Mutating an antibody against a bacterial helix-turn-helix domain

We start with an antibody Fv seated against the helix-turn-helix domain of a bacterial XRE-family transcriptional regulator. Binding changes here are judged from predicted structures, so every pose and outcome is computed rather than measured.

The target: MDDIALYEAAKAADDGNRIPAEVLYATLDGAHRIKAWRNYRKLTLQALADSAGISKAFLSQIENGKRTGTIAVLSALARALDVPVDLLAE

The starting design: VH: EVQLVESGGGLVQPDGSLRLSCAVSGYSIDSGYANNWIRQAPGKGLEWVASVAYGGGAFYNPSVKGRITISRDDSKNTFYLQMNSLRAEDTAVYYCARFVNIRDGGMLDVWGQGTLVTVSS VL: DIQLTQSPSSLSASVGDRVTITCRASQSLSYSDDNFLNWYQQKPGKAPKLLIYAASSLQSGVPSRFSGSGSGTDFTLTISSLQPEDFATYYCQQEYDFVRTFGQGTKVEIK

Predicted starting complex, target first:
Amino acid sequence: MDDIALYEAAKAADDGNRIPAEVLYATLDGAHRIKAWRNYRKLTLQALADSAGISKAFLSQIENGKRTGTIAVLSALARALDVPVDLLAE
Amino acid sequence: EVQLVESGGGLVQPDGSLRLSCAVSGYSIDSGYANNWIRQAPGKGLEWVASVAYGGGAFYNPSVKGRITISRDDSKNTFYLQMNSLRAEDTAVYYCARFVNIRDGGMLDVWGQGTLVTVSS
Amino acid sequence: DIQLTQSPSSLSASVGDRVTITCRASQSLSYSDDNFLNWYQQKPGKAPKLLIYAASSLQSGVPSRFSGSGSGTDFTLTISSLQPEDFATYYCQQEYDFVRTFGQGTKVEIK
């Protein structure tokens, strides 16, 4: 995807919440939104999993699209990432 | 030495309330562990009740939906189980336990000795 | 929730016997070659004690006569030579889901 297409997609995805450009570009590049936010917050997989109270394996499965987080799991991750939960929901 | 010590159990009437405490030593509850309550009814098996992580995330067994709240007080290095609308089936020994992530899994590696909650009329 | 079913529910055996306990999960507990199944020992009046984690890894301080195996939905705890102190109830427990669940337990009695 060229830079103009990335810019246009980022602008179209803006829902009035402050989504950092780094997070938005990463998700447009195919990263899971939780992984994008985790990298933006400079957290390791271990650190986020520990903060949310789930196993690293479970978080890895979510970040790789192998499992869908429930609202309870997404709420715990949102708190650990310090973002509104609706930014993590599908 | 890591230790978890439960307190606050006792006899309580149906529909009553009780708060259990788990005092932690040997690690900080605001560090990389999740802290859990597990219960065991007399003569029965183990049932996970709730957990709270140092990031403040809490999870509950669906079987206790809406009646139980796990919380923490970092200044006392203590976490709690608030139980409301108690029923006979809540009669159990309540254990606290630490969850640890490791490279290839997770486990409840250290347990307290338990505190008995009896719900009877 | 992931349901764990242990077999047998109870057994009696002599000192020195090989004892095998099985745990069957309602869905696979495996991901990327890792198995999210633990085993605990509980003696009467005591808290549970971790024996095996990740299906087959022996916790520090646990005698080598204890071993675990299995993957997917089927797991086994083996005591190679039963000792008098192994009188206890054994539980499997899964960490695959955030809702932690235990098997119903297997009571081992020593003759």
């Amino acid at each position: 995807m060229d830079d103009i297409a990335l810019y246009e997609a980022a602008k179209a995805a803006d829902d009035g919440n402050r989504i950092p450009a780094e997070v938005l570009y990463a998700t447009l590049d195919g990263a899971h939104r939780i992984k994008a936010w985790r990298n933006y917050r400079k957290l390791t997989l271990q650190a986020l999993a520990d903060s949310a109270g789930i196993s690293k394996a479970f978080l890895s499965q979510i970040e790789n699209g192998k499992r869908t987080g429930t609202i309870a799991v997404l709420s715990a991750l949102a708190r650990a990432l310090d973002v509104p939960v609706d930014l993590l929901a599908e | 030495e890591v230790q978890l010590v439960e307190s606050g159990g006792g006899l309580v009437q149906p529909d009553g309330s009780l708060r259990l405490s788990c005092a932690v030593s040997g690690y900080s509850i605001d560090s990389g562990y999740a802290n859990n309550w597990i219960r065991q009814a007399p003569g029965k098996g183990l049932e996970w009740v709730a957990s709270v992580a140092y990031g403040g995330g809490a999870f509950y067994n669906p079987s206790v939906k809406g009646r139980i709240t796990i919380s923490r007080d970092d200044s006392k290095n203590t976490f709690y189980l608030q139980m409301n609308s108690l029923r006979a089936e809540d009669t159990a020994v309540y254990y606290c336990a630490r969850f640890v992530n490791i490279r290839d899994g997770g486990m409840l590696d250290v347990w307290g000795q338990g505190t008995l909650v009896t719900v009877s009329s | 929730d992931i349901q764990l079913t242990q077999s047998p529910s109870s057994l009696s055996a002599s000192v020195g016997d090989r004892v095998t306990i099985t745990c069957r999960a309602s869905q696979s507990l495996s991901y990327s070659d890792d198995n999210f199944l633990n085993w605990y020992q509980q003696k009467p009046g005591k808290a549970p004690k971790l024996l095996i984690y990740a299906a087959s890894s022996l916790q520090s301080g646990v005698p080598s006569r204890f071993s675990g195996s299995g993957s997917g939905t089927d797991f086994t705890l083996t005591i190679s030579s039963l000792q008098p102190e192994d009188f206890a109830t054994y539980y499997c427990q899964q960490e695959y889901d955030f809702v932690r669940t235990f098997g119903q337990g297997t009571k081992v009695e020593i003759k």

Antibody residues carry H: or L: for the heavy or light chain and are numbered sequentially along each; target residues have no prefix. The heavy chain covers Asp50 through Ile54 and reaches the helix bearing Ala72, Val73 and Ala76. The light chain meets Ala57, Phe58, Gln61 and Arg67. Each mutant is built on and compared with the baseline, our best design so far.

We begin with H:A53T in CDR-H2, where the alanine rests against Ala52. The mutation is computed to be unfavorable, and no reliable pose emerges. A hydroxyl may be awkward in this spot, but we have no contacts to confirm that.

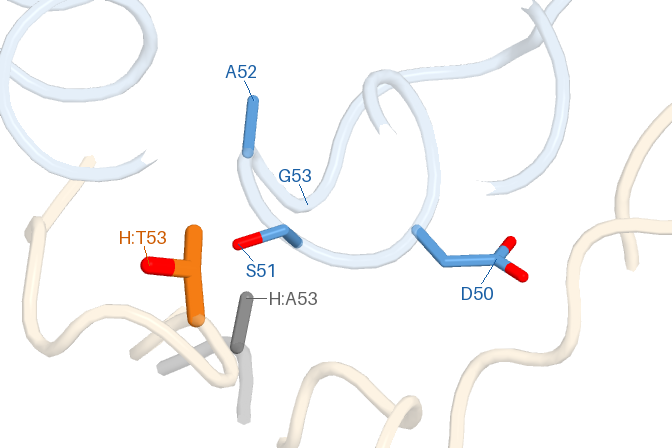
H:A53T beside Asp50, Ser51, Ala52 and Gly53, with the old side chain gray, the new one orange and target residues blue. In every panel, a dashed line is a polar contact in that particular model; the text counts only contacts that most of the models share.

H:G106S changes a CDR-H3 glycine with no consistent target contact. Predicted binding is improved, and this becomes the baseline. The serine only grazes Ser55 and Lys56, but H:Phe99 now packs against Gly53 and Ile54, and the H:Asn101 backbone hydrogen-bonds to Gln46. Replacing a flexible glycine may steady the loop.

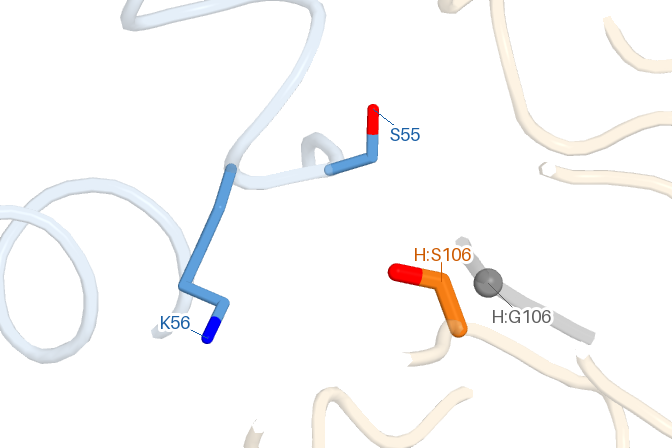
H:G106S with Ser55 and Lys56.

Next is H:G56R/H:N101F. The glycine brushes Ser51 and Arg79, while the asparagine hydrogen-bonds to Gln46, Asp50 and the Ile54 backbone. Predicted affinity is much lower, and the pose is uncertain. Phenylalanine cannot make the amide's hydrogen bonds, and arginine may repel Arg79; either could be responsible.

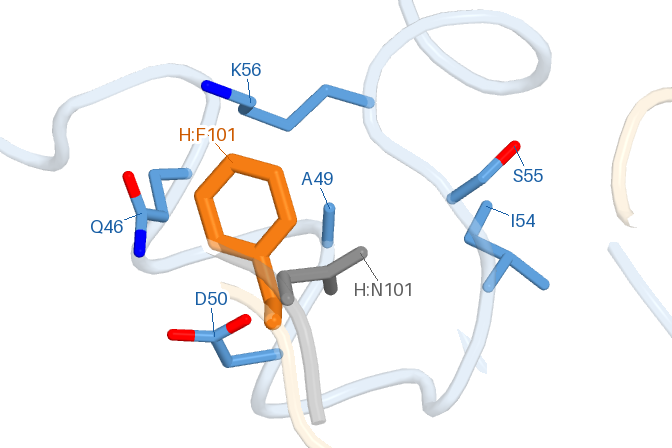
H:N101F overlaid on the baseline pose, near Gln46, Asp50, Ile54 and Lys56.

H:G55F replaces a glycine that shares a backbone hydrogen bond with Ser51. This mutant is inferior by the score. The ring lies against Ser51, Arg79 and Ala80, but that bond is gone and H:Tyr54 leaves Asp50. The added bulk probably displaces this turn.

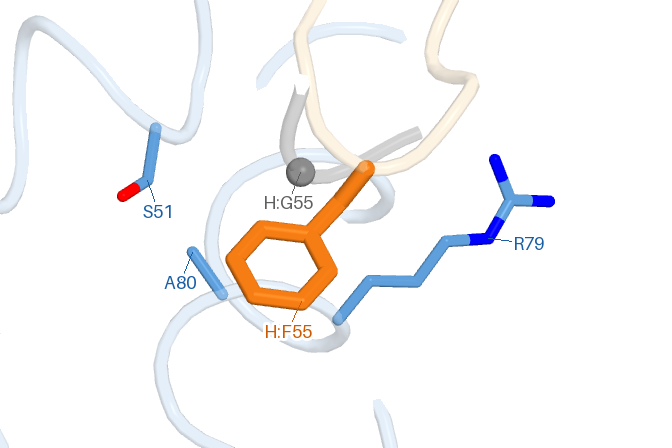
H:G55F with Ser51, Arg79 and Ala80.

H:A53I/H:G56K revisits the alanine against Ala52 and the glycine near Ser51 and Arg79. Predicted binding is sharply reduced, with no dependable pose. Crowding or a positive charge beside Arg79 could explain it, though we cannot separate the mutations.

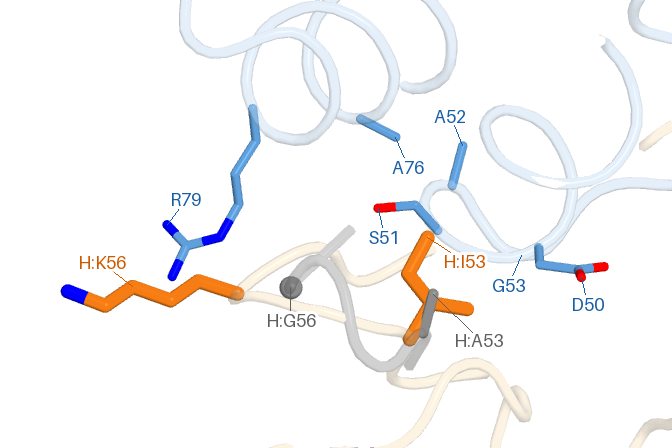
H:A53I/H:G56K overlaid on the baseline pose, near Ser51, Ala52 and Arg79.

On the light chain we try L:Y31N/L:E95S. The CDR-L1 tyrosine packs against Ala57, Ser60 and Gln61, and the CDR-L3 glutamate bonds to Ser55 through its backbone. The pair is computed to be strongly unfavorable. L:Asn31 retains only Ala57, while L:Ser95 keeps the backbone bond. Lost packing may contribute, as may some structural role of the glutamate.

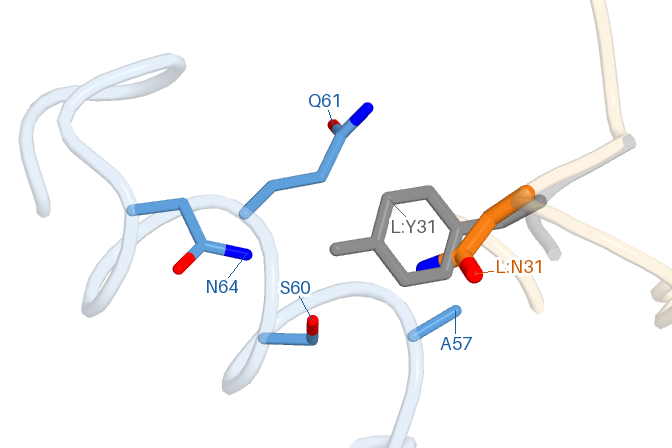
L:Y31N with Ala57, Ser60 and Gln61.

L:D97S alters the CDR-L3 aspartate that forms a salt bridge with Arg67. Predicted affinity is lower. Serine merely skims Phe58 and Arg67, and since it is the only mutation, the missing charge pair is the likely cause.

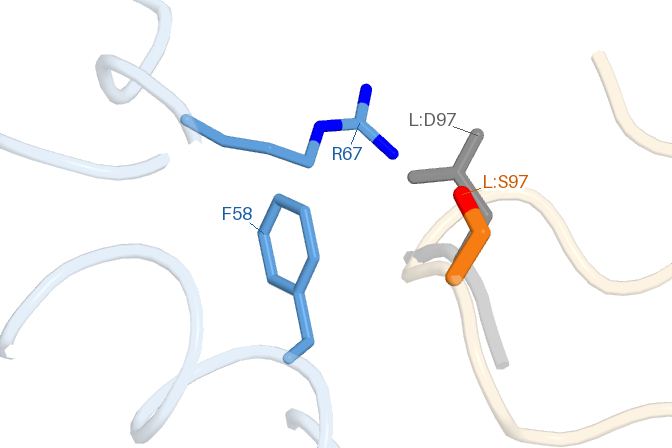
L:D97S with Phe58 and Arg67.

In H:S106R/L:F36L, the serine sits lightly by Ser55 and Lys56, and the phenylalanine presses on Ser55 and Ala57. The mutant is far inferior by the score and has no settled pose. A long, positive side chain may fit poorly beside Lys56, or leucine may fail to replace the ring.

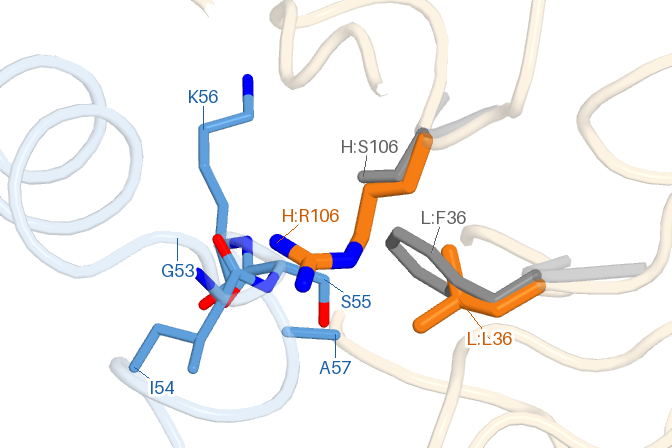
H:S106R/L:F36L overlaid on the baseline pose, near Ser55, Lys56 and Ala57.

H:G32L/H:F59G changes a CDR-H1 glycine at the edge of Asp50 and a CDR-H2 phenylalanine covering Ile54, Ala72, Val73 and Ala76. Predicted binding is reduced. Leucine still hardly reaches Asp50, and glycine loses the ring's contacts. L:Phe98 picks up Ile54, but probably cannot compensate for the uncovered hydrophobic patch.

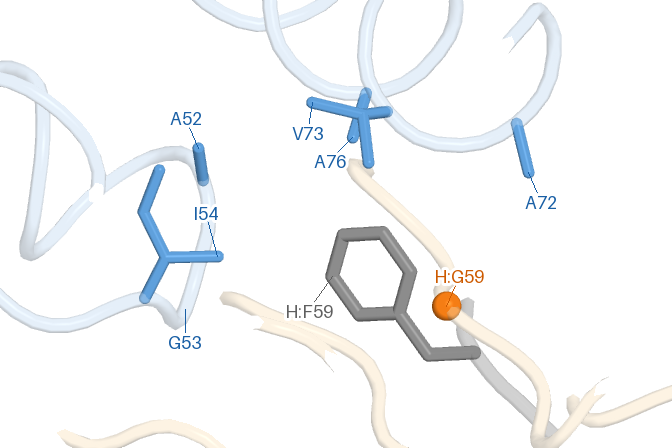
H:F59G with Ile54, Ala72, Val73 and Ala76.

H:G32R/L:Y31D takes the same glycine near Asp50 together with the tyrosine on Ala57, Ser60 and Gln61. The combination is computed to be favorable, and we carry both forward. H:Arg32 forms a salt bridge with Asp50, and L:Asp31 forms one with Lys66. Matching charges plausibly helps, though neither mutation is tested alone. The tyrosine's packing is evidently replaceable.

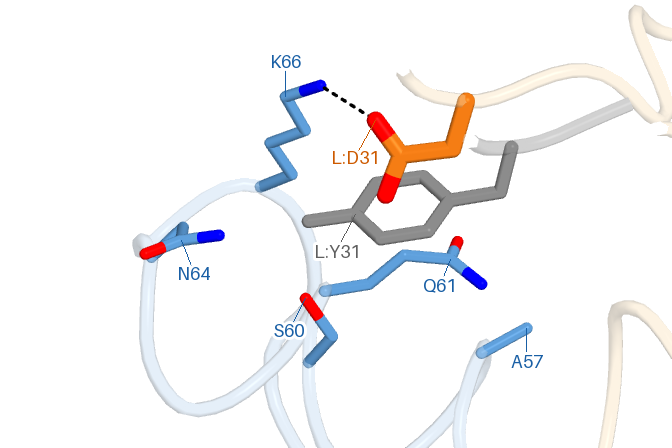
L:Y31D with Ala57, Ser60, Gln61 and Lys66.

H:Y54L/L:D31R replaces the tyrosine lying on Asp50 and Ser51 and the aspartate paired with Lys66. Predicted affinity is lower. Leucine keeps only Ser51, and H:Gly55 loses its bond to that residue. The arginine hydrogen-bonds to Ser60, but reversing the charge near Lys66 may be costly.

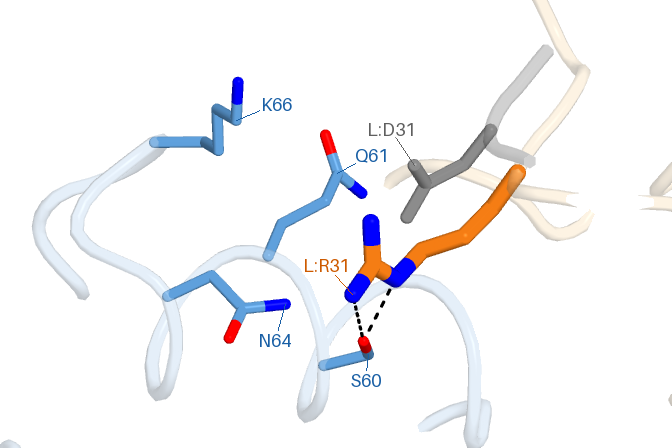
L:D31R with Ser60, Gln61 and Lys66.

H:Y54I/H:F59A changes that tyrosine again, along with the ring over Ile54, Ala72, Val73 and Ala76. The result is inferior by the score. Isoleucine touches just Ser51, and alanine makes no lasting contact. Both mutants that shrink H:Phe59 fare worse, suggesting the patch wants a large side chain, although each carries a second mutation.

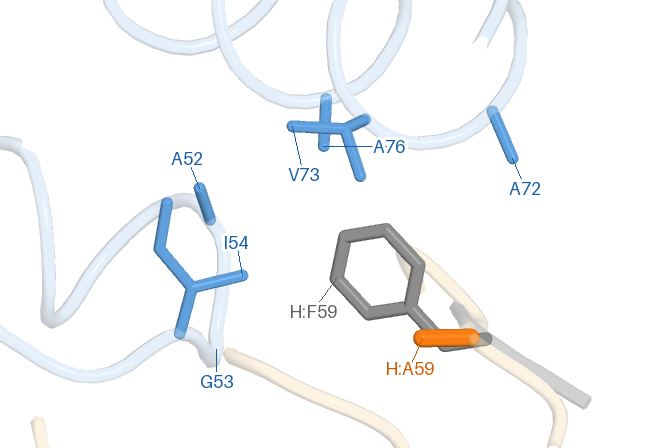
H:F59A with Ile54, Ala72, Val73 and Ala76.

Now consider H:N101Y. In this baseline the asparagine hydrogen-bonds to Gln46, Asp50 and the backbones of Ile54 and Lys56. Predicted binding is greatly reduced, and no trustworthy pose remains. Here the position is isolated: a compact amide apparently fits a polar network that a bulky ring cannot, which would also explain the earlier phenylalanine mutant.

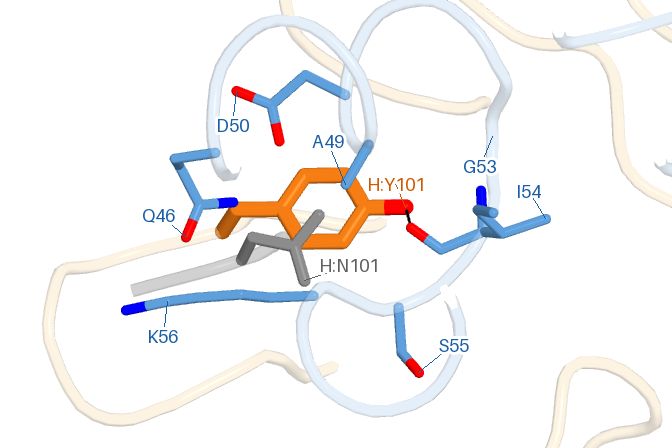
H:N101Y with Gln46, Asp50, Ile54 and Lys56.

H:N101Y/L:Y96G combines that mutation with removal of a CDR-L3 tyrosine that packs against and hydrogen-bonds to Gln61. It is computed to be highly unfavorable, again without a clear pose. H:N101Y alone does as much, so we learn little about the glycine.

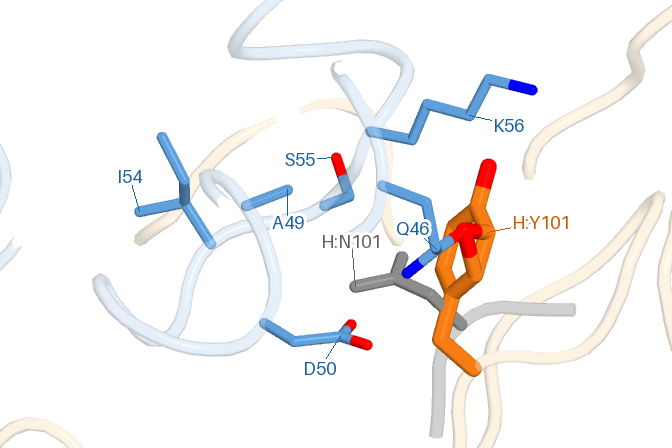
H:N101Y with Gln46, Ala49, Asp50 and Ile54.

L:Y96I changes only that tyrosine on Gln61. Predicted affinity is higher, giving us a new baseline. Isoleucine gives up the hydrogen bond but packs against both Ala57 and Gln61. L:Gln27 gains a bond to Arg67, and L:Asp31 trades Lys66 for Ser60, while L:Arg100 loses its bond to the Gly53 backbone. A smaller hydrophobic side chain may let the light chain settle more snugly.

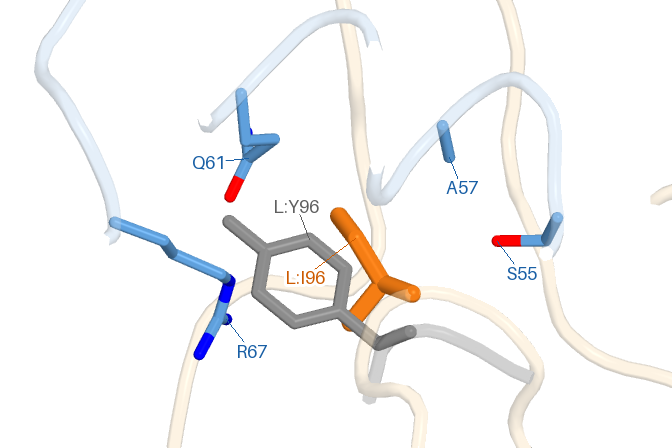
L:Y96I with Ala57, Gln61 and Arg67.

H:Y54S/H:G57N alters the tyrosine on Asp50 and Ser51 and a glycine that just reaches Ala76. This mutant is superior by the score, and both mutations stay. Serine makes only faint contact, but H:Asn57 packs against Ala76 and hydrogen-bonds to Arg79 and the Ser51 backbone, which H:Gly55 releases. The asparagine's bridge between two helices is an attractive explanation, though the serine may also contribute.

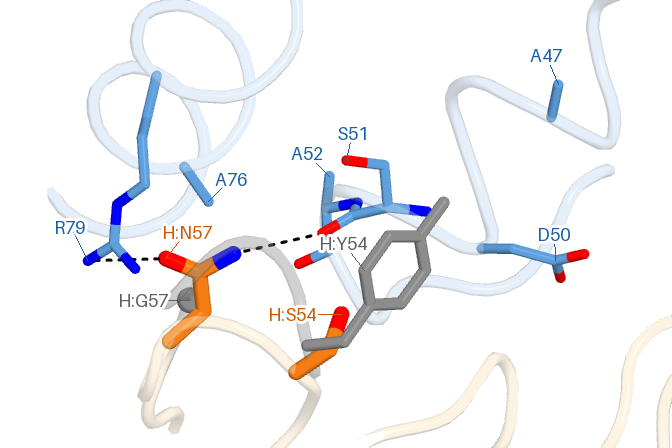
H:Y54S/H:G57N with Asp50, Ser51, Ala76 and Arg79.

H:A53V/H:A58E replaces two alanines, which lightly touch Gly53 and Ala72 respectively. Predicted binding is essentially unchanged, so the baseline stands. Valine packs against Ala52 and Gly53, and glutamate stays peripheral. Meanwhile H:Gly55 loses a bond to Arg79 and L:Phe36 leaves Lys56, perhaps cancelling any gain. Since valine is tolerated here, size alone may not explain the earlier threonine result.

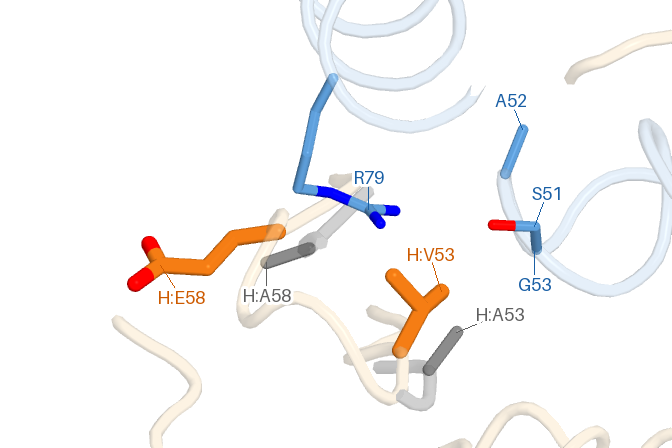
H:A53V/H:A58E with Ser51, Ala52, Gly53 and Arg79.

The best design overall carries H:G32R/H:Y54S/H:G57N/H:G106S/L:Y31D/L:Y96I. It is far superior to the start by the score, and its interface is predicted with confidence.

Its sequence: VH: EVQLVESGGGLVQPDGSLRLSCAVSGYSIDSRYANNWIRQAPGKGLEWVASVASGGNAFYNPSVKGRITISRDDSKNTFYLQMNSLRAEDTAVYYCARFVNIRDGSMLDVWGQGTLVTVSS VL: DIQLTQSPSSLSASVGDRVTITCRASQSLSDSDDNFLNWYQQKPGKAPKLLIYAASSLQSGVPSRFSGSGSGTDFTLTISSLQPEDFATYYCQQEIDFVRTFGQGTKVEIK

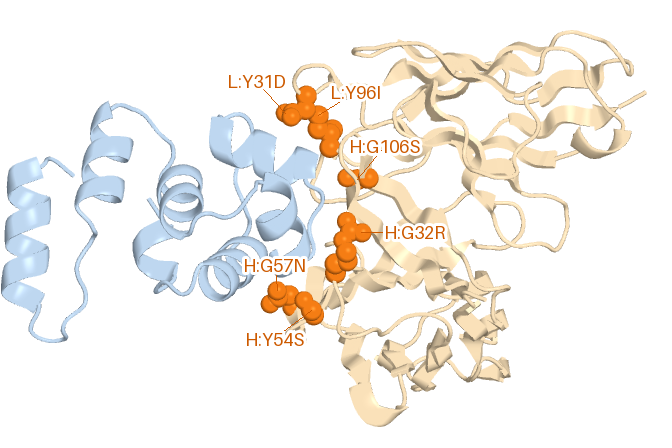
The whole final complex, with the target pale blue, the binder pale orange and side chains that differ from the start as orange spheres.

So what does this target want? The predictions favor a compact amide at H:101, bonding to Asp50 and the target backbone, and a large hydrophobic side chain at H:59 over Ile54, Ala72, Val73 and Ala76. They favor an acid at L:97 facing Arg67, isoleucine at L:96 against Ala57 and Gln61, and serine over glycine at H:106. With evidence only from paired mutations, they also favor arginine at H:32 for Asp50, aspartate at L:31 near Ser60 and Gln61, and asparagine at H:57 between Ser51 and Arg79, accompanied by serine at H:54. Phenylalanines at H:99, L:36 and L:98 complete the modelled packing.

The predictions argue against aromatic rings at H:101 or H:55, threonine at H:53 and losing the charge at L:97. More tentatively, they discourage shrinking H:Phe59 or placing positive side chains at H:56, H:106 or L:31, near the target's own arginine and lysines.